# Nanobody mutants against a Herbaspirillum RelE/ParE family toxin

The target was a type II toxin-antitoxin system RelE/ParE family toxin from Herbaspirillum.

Target sequence: MGLSVQQLAAVQEVLQDATHANALAALRSALPRLVCSRCDQEDMRGETPYWRGHRYALYLVDTDAHCWRVVDGPDEASGVVIVRFS

Starting nanobody, numbered sequentially along the chain: QVQLQESGGGLVQAGGSLRLSCAASGNISSFNVTGWYRQAPGKERELVAGITSGGGAVYADSVKGRFTISRDNAKNTVYLQMNSLKPEDTAVYYCAVFNVRLGRLDDDYTYWGQGTQVTVSS

Modelled complex:
Amino acid sequence: MGLSVQQLAAVQEVLQDATHANALAALRSALPRLVCSRCDQEDMRGETPYWRGHRYALYLVDTDAHCWRVVDGPDEASGVVIVRFS
Amino acid sequence: QVQLQESGGGLVQAGGSLRLSCAASGNISSFNVTGWYRQAPGKERELVAGITSGGGAVYADSVKGRFTISRDNAKNTVYLQMNSLKPEDTAVYYCAVFNVRLGRLDDDYTYWGQGTQVTVSS
């Protein structure tokens, strides 16, 4: 299980589109079955983002365990975390 | 309008390698997914590997660790490196480009190649 290429493309498309006033809400609307969260930069301290856009960093996470775990690629991911740049 | 041309298919012995190429006559960067699909006789077409315009790659479980998708934006070309080939990889392989917008596929922006036969003998 993991993120499909369609899901990954949709996430990146939403995060690149500057017309969304609330990117997290747009992600949840477009991908209602994907676990989507927004965190501050300090919450993700020490983690490596999967992708950096102009306005957001994207982290892939495995949510199957009790605690989230940041993963390296979409094939292990069941959710995403976004962090807005300052 | 985009036209896609696959090459690199053929007959190979099990355990061998092939590199498929997909050359586009138009600009593929305007599509947010570029990928390789395959269809074996009597089966539905399935995604083998896809790559997003943002640079992420996704693979079917059956090919993970053996196949690698890549793209060369300067040559407007997408590649599929296929290693450790098995007879069950025998299929027609298709290149495709398309967009995903707000969770929908937009059929007006979907283009397919004609396909290239890959045959893996035991």

All structures and outcomes here were computed, and none was tested in the laboratory.

## 1. A57->T

The edit A57->T, in the binder's CDR2, was predicted to be neutral. Alanine had only grazed target Y50 and P74, whereas threonine formed a backbone hydrogen bond to target Y50. Such a bond does not require a threonine side chain, and it brought no evident advantage. The starting sequence remained the working design.

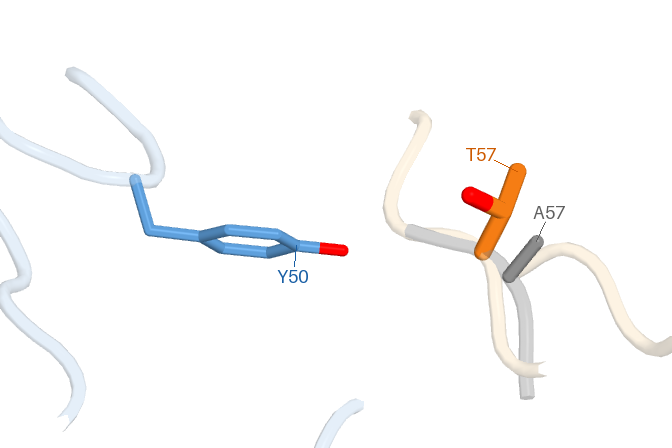
A57->T beside target Y50, with the old side chain in gray, the new one in orange and the target in blue. These views use one predicted model apiece and draw its polar contacts as dashes; a bond that most other predictions lack is treated as absent in the text.

## 2. G54->S/V58->L

This pair of CDR2 edits was predicted to be deleterious and was dropped. Serine kept the glycine's backbone hydrogen bond to target W51, packed against target Q12 and W51, and hydrogen-bonded to target Q16. Leucine met the same target residues as valine had: S4, V5 and P74. These contacts did not explain the decline, and neither edit could be singled out.

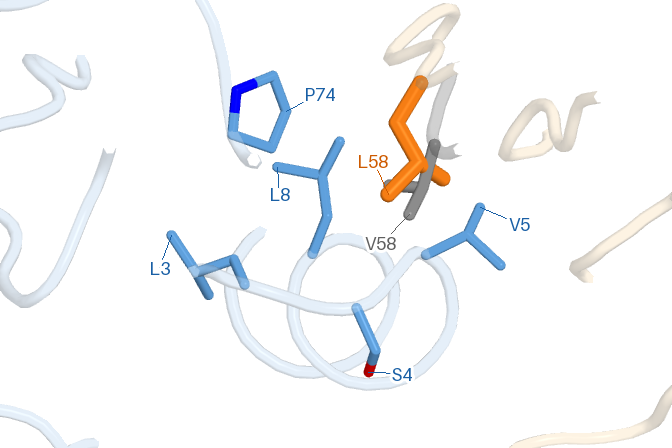
V58->L with target L3, S4, V5, L8 and P74.

## 3. G50->K/V100->Y

Combining G50->K in CDR2 with V100->Y in CDR3 was predicted to be strongly deleterious. The mutant could not be placed reliably on the target and was discarded. The glycine had lightly touched target V5, and the valine had rested against target Q6 and A10. Both replacements were much larger, so either could have crowded the target helix.

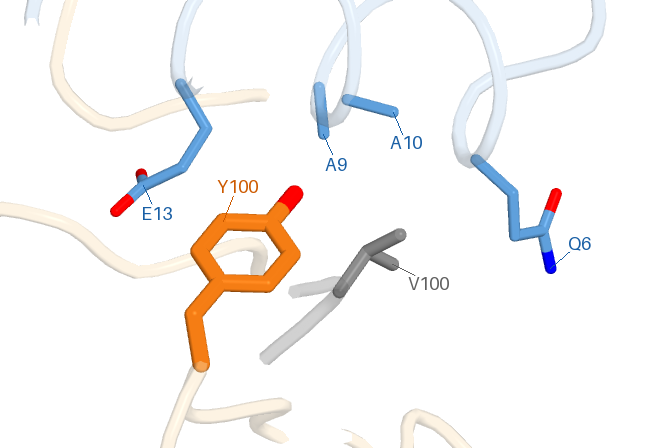
V100->Y overlaid on the earlier design's pose, with target Q6, A9, A10 and E13.

## 4. L102->I

The CDR3 edit L102->I was predicted to be beneficial. Leucine had made only glancing contact with target V14, H20 and A30, while isoleucine packed against target A10, V14 and A30. The two side chains are equal in size, so branching closer to the backbone may have suited this small nonpolar patch better. The mutant became the working design.

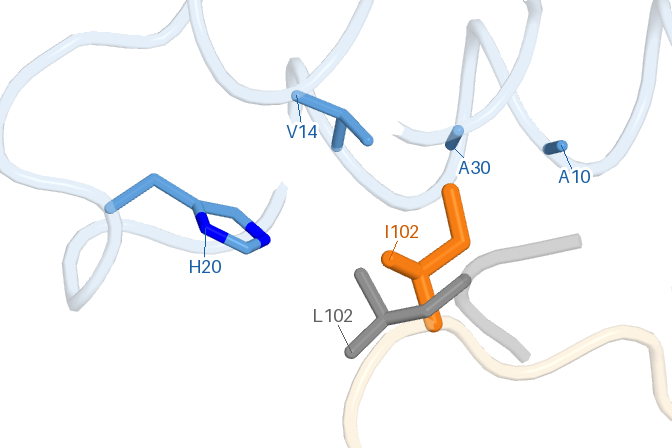
L102->I with target A10, V14, H20 and A30.

## 5. G55->H/V100->S

A deleterious effect was predicted for G55->H/V100->S, and the working design was kept. In CDR2, glycine had brushed target Q12, and histidine found no consistent partner. In CDR3, valine's packing against target Q6, A9 and A10 gave way to a faint contact between serine and target E13. Binder V58 also lost target S4. Reduced packing was a plausible cause, although the two edits were not separated.

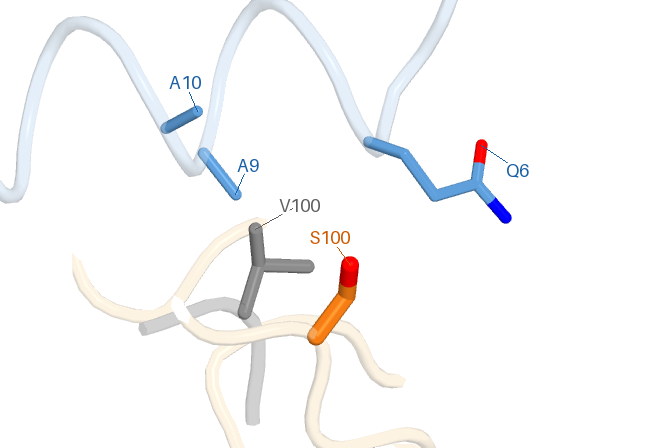
V100->S with target Q6, A9 and A10.

## 6. V58->D/I102->M

The mutant V58->D/I102->M was predicted to be strongly deleterious, gave no dependable binding mode and was set aside. Binder V58 had sat against target S4, V5 and P74, and binder I102 against target A10, V14 and A30. Burying a charged aspartate on a mostly nonpolar surface would probably be costly, but the longer, more flexible methionine could also have contributed.

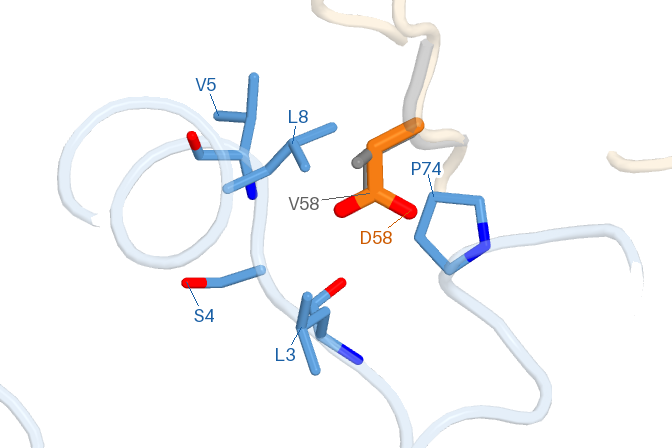
V58->D superimposed on the earlier design's pose, with target L3, S4, V5, L8 and P74.

## 7. G54->Y

In CDR2, G54->Y was predicted to be beneficial and was carried forward. Glycine had offered only a backbone hydrogen bond to target W51. Tyrosine instead packed against target Q12, E13, Q16 and W51 and hydrogen-bonded to E13. Its broad ring and polar tip appeared to suit this mixed aromatic and polar surface.

Other contacts shifted too. Binder I102 exchanged target A10 for E13, binder V58 lost target S4, and binder V100 lost target A9.

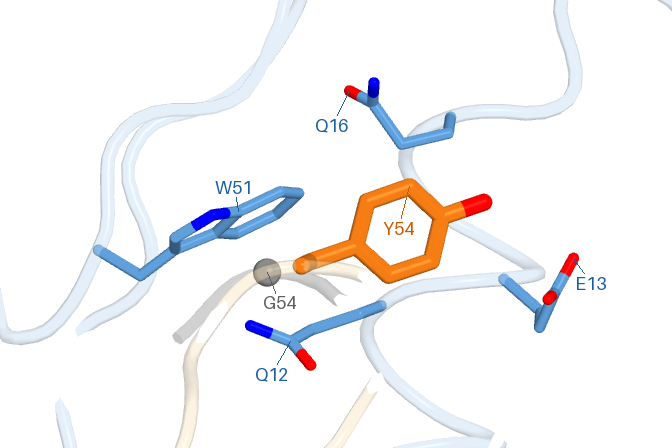
G54->Y with target Q12, E13, Q16 and W51.

## 8. I102->S

The prediction for I102->S was neutral, so isoleucine was retained. Serine packed against target E13 and V14, as isoleucine did in the working design. That a small polar residue served about as well suggested that this CDR3 position did not depend on hydrophobic bulk, at least with binder Y54 present.

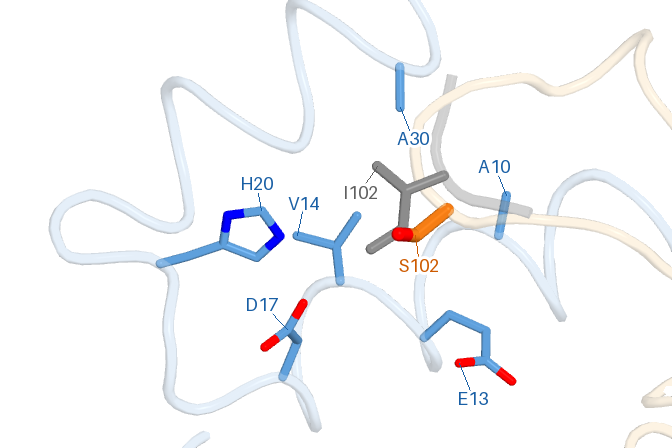
I102->S with target A10, E13, V14, D17, H20 and A30.

## 9. G56->H/L105->F

Together, G56->H and L105->F were predicted to be strongly deleterious. No convincing complex emerged, and neither edit was kept. The CDR2 glycine had lain in light contact with target L8, Q12 and Y50, and the CDR3 leucine had packed against target Q7 and L31. A rigid ring may have been hard to accommodate at either site.

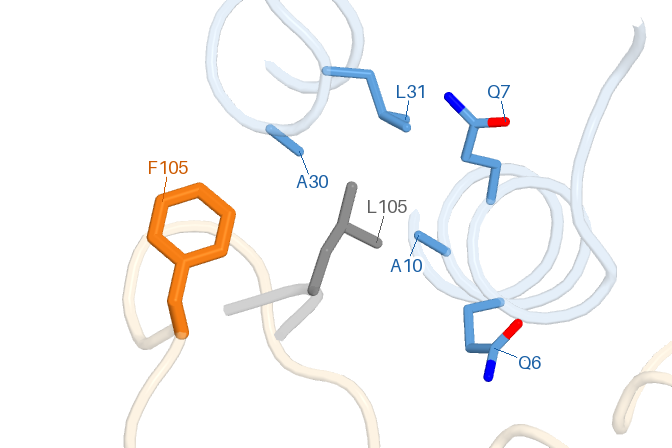
L105->F laid onto the earlier design's pose, with target Q6, Q7, A10, A30 and L31.

## 10. V100->T

The edit V100->T was predicted to be neutral and was not adopted. Threonine, which has nearly the shape of valine, preserved the packing against target Q6. Binder R101 gained a salt bridge to target E13 as binder I102 lost contact with that residue. Shape may therefore have mattered more at position 100 than a purely nonpolar surface.

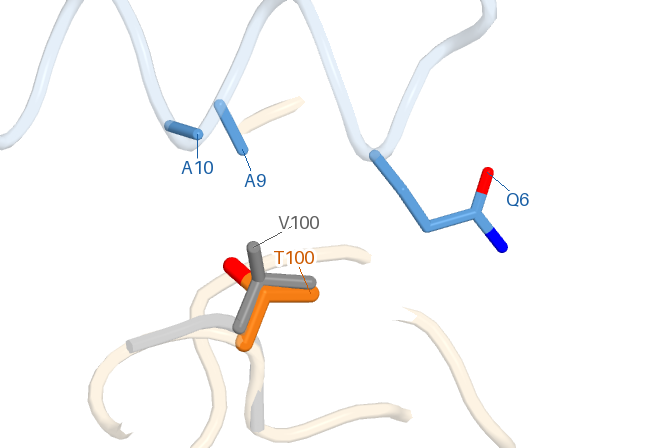
V100->T with target Q6, A9 and A10.

## 11. A57->T/L105->I

A neutral result was predicted for A57->T/L105->I, leaving the working design unchanged. Binder A57 already made the backbone hydrogen bond to target Y50 by this stage, and threonine merely kept it. In CDR3, isoleucine packed against target Q6, where leucine had met target Q7 and L31. The pair thus exchanged contacts without an apparent net gain.

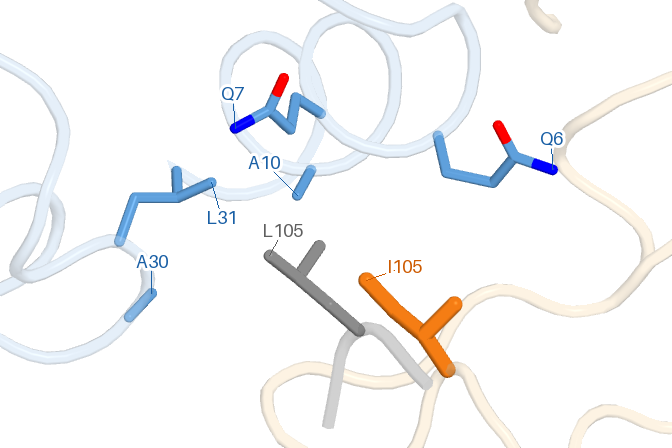
L105->I with target Q6, Q7, A10, A30 and L31.

## 12. G50->R

On its own, G50->R was predicted to be strongly deleterious and was rejected. The glycine had just reached target V5, and with arginine the binder had no well-defined placement. The earlier mutant carrying lysine here had behaved similarly. Both results suggested that the space beside target V5 could not take a long, positively charged side chain.

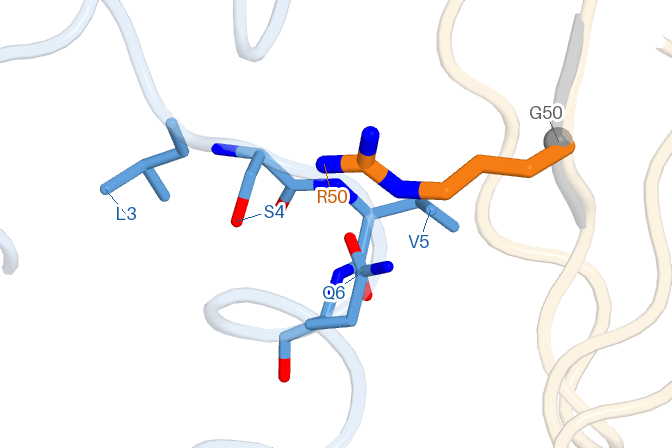
G50->R overlaid on the earlier design's pose, with target L3, S4, V5 and Q6.

## 13. T52->L

The CDR2 edit T52->L was predicted to be strongly deleterious, and threonine stayed. Threonine had packed against target L8 and A9 while hydrogen-bonding to target Q12. Leucine touched all three but could not form that bond.

New contacts elsewhere did not compensate: binder L47 met target V5, binder F98 met target Q6, and binder G55 made a backbone hydrogen bond to target Q12. The site seemed to need threonine's hydroxyl, its compactness, or both.

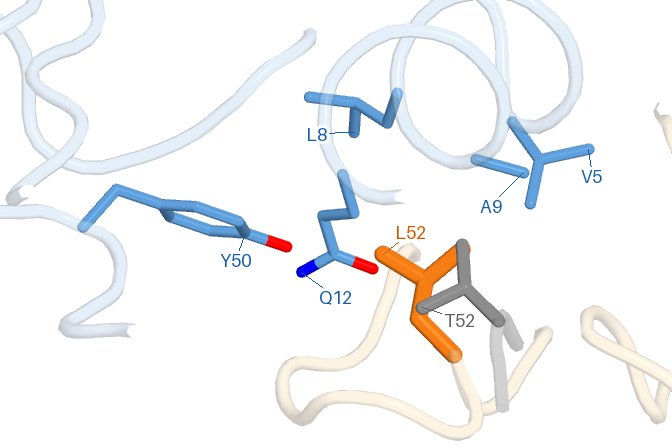
T52->L with target V5, L8, A9, Q12 and Y50.

## 14. V100->W

Replacing binder V100 with tryptophan was predicted to be deleterious, and valine was retained. Tryptophan packed against target Q6 and A10, whereas valine touched only Q6 in the working design, so lost contact did not account for the result. The large ring may have fitted poorly against the helix, consistent with threonine being tolerated and the tyrosine-containing mutant faring badly.

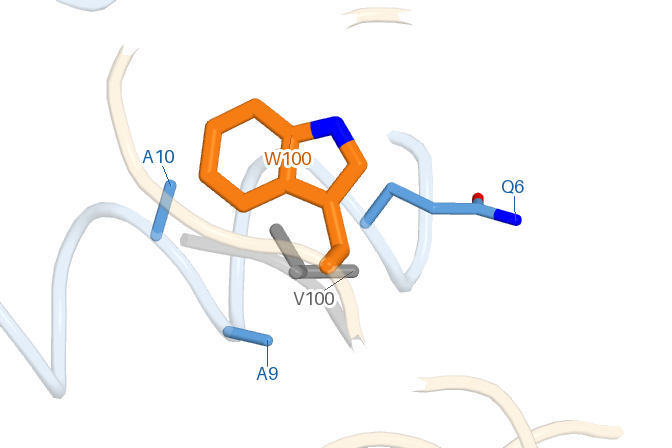
V100->W with target Q6, A9 and A10.

## 15. G56->N/F98->Y

The combination G56->N/F98->Y was predicted to be beneficial and became the working design. In CDR2, glycine's marginal contacts with target L8, Q12 and Y50 were replaced by an asparagine that hydrogen-bonded to Q12 and packed against Y50. In CDR3, phenylalanine had lacked a stable partner, but tyrosine both packed against and hydrogen-bonded to target Q6.

Each edit gave a target glutamine a polar partner, though their separate contributions were unknown. The gain came despite the loss of hydrogen bonds from binder N32 to target E13 and from binder A57 to target Y50, and of binder Y54's packing against E13.

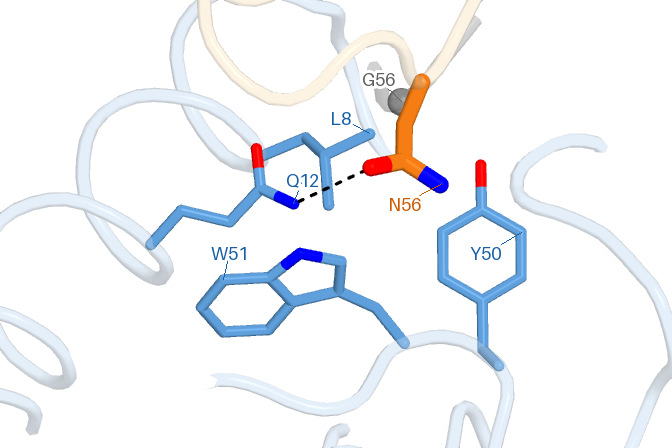
G56->N with target L8, Q12, Y50 and W51.

## 16. V33->W/T52->M

The edits V33->W and T52->M were jointly predicted to be strongly deleterious. The mutant yielded no trustworthy complex and was discarded. Binder V33, in CDR1, had packed against target V5, where tryptophan may have been too bulky. Methionine, like leucine before it, removed the hydroxyl with which binder T52 bonded to target Q12, and it added length beside target L8 and A9. Either edit might have been enough.

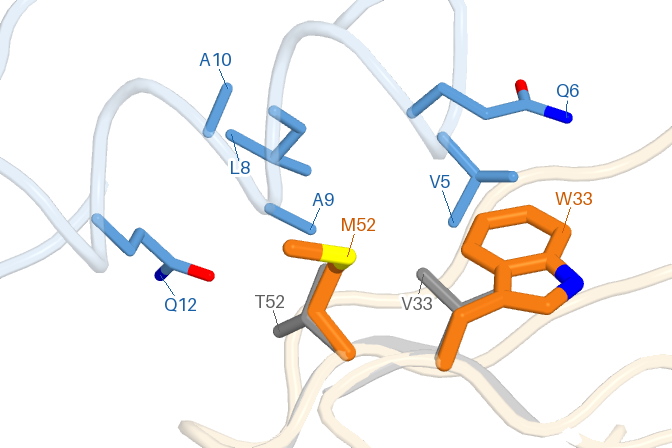
T52->M and V33->W superimposed on the earlier design's pose, with target V5, Q6, L8, A9, A10 and Q12.

## 17. I51->T/I102->Y

This mutant was predicted to be neutral and was not carried forward. At CDR2 position 51, both side chains only skimmed target V5. At position 102, isoleucine's packing against target A10, V14 and A30 was replaced by a tyrosine that hydrogen-bonded to target D17 and lay against target H20. Binder T52 also gained packing against target Q12. Position 102 appeared able to use either a nonpolar patch or a polar one nearby.

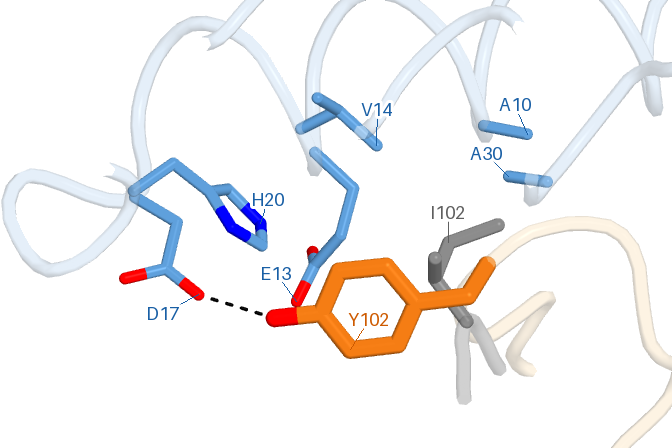
I102->Y with target A10, E13, V14, D17, H20 and A30.

## 18. Y98->W

A strongly deleterious effect was predicted for Y98->W, so tyrosine remained. Tryptophan still packed against target Q6 but lost the hydrogen bond to it. Since phenylalanine had also lacked that bond without so poor an outcome, the wider indole ring probably imposed a cost of its own.

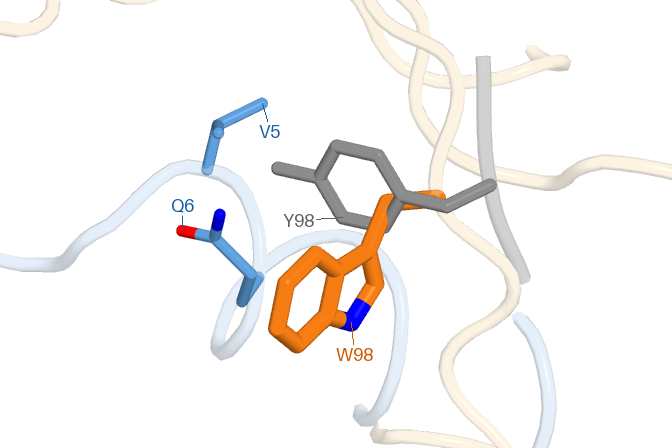
Y98->W with target V5 and Q6.

## Final design and the target's preferences

The best design carried G54->Y/G56->N/F98->Y/L102->I. It was predicted to be far better than the starting nanobody, and its interface was modelled with confidence.

Final sequence: QVQLQESGGGLVQAGGSLRLSCAASGNISSFNVTGWYRQAPGKERELVAGITSYGNAVYADSVKGRFTISRDNAKNTVYLQMNSLKPEDTAVYYCAVYNVRIGRLDDDYTYWGQGTQVTVSS

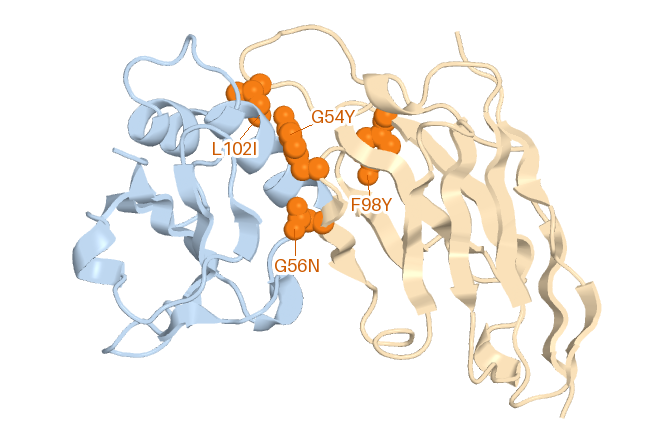
The whole final complex, with the target in pale blue, the binder in pale orange and the side chains that differ from the start as orange spheres.

The predictions favored compact side chains against the target's N-terminal helix: binder V33 against target V5, binder V58 against target V5 and P74, and valine or threonine at binder position 100 beside target Q6 and A10. They also favored polar partners for the helix's glutamines. Binder T52 and N56 hydrogen-bonded to target Q12 and binder Y98 to target Q6, although N56 and Y98 were only introduced together. A large ring was beneficial at binder position 54, where tyrosine covered target Q12, Q16 and W51.

Binder position 102 was more permissive. Isoleucine improved on leucine and sat against target A10, V14 and A30, but mutants with serine or tyrosine later did about as well. In the framework, binder K64 formed a salt bridge with target D75, while binder D61 placed a like charge near it; neither position was varied.

The predictions argued most directly against arginine at binder position 50, leucine at 52 and tryptophan at 98 or 100. Paired edits also cast doubt on lysine at 50, methionine at 52, aspartate or leucine at 58, and rings at 33, 55, 56 and 105. Overall, they favored a close fit along the helix with its hydrogen bonds preserved, and added bulk near target W51.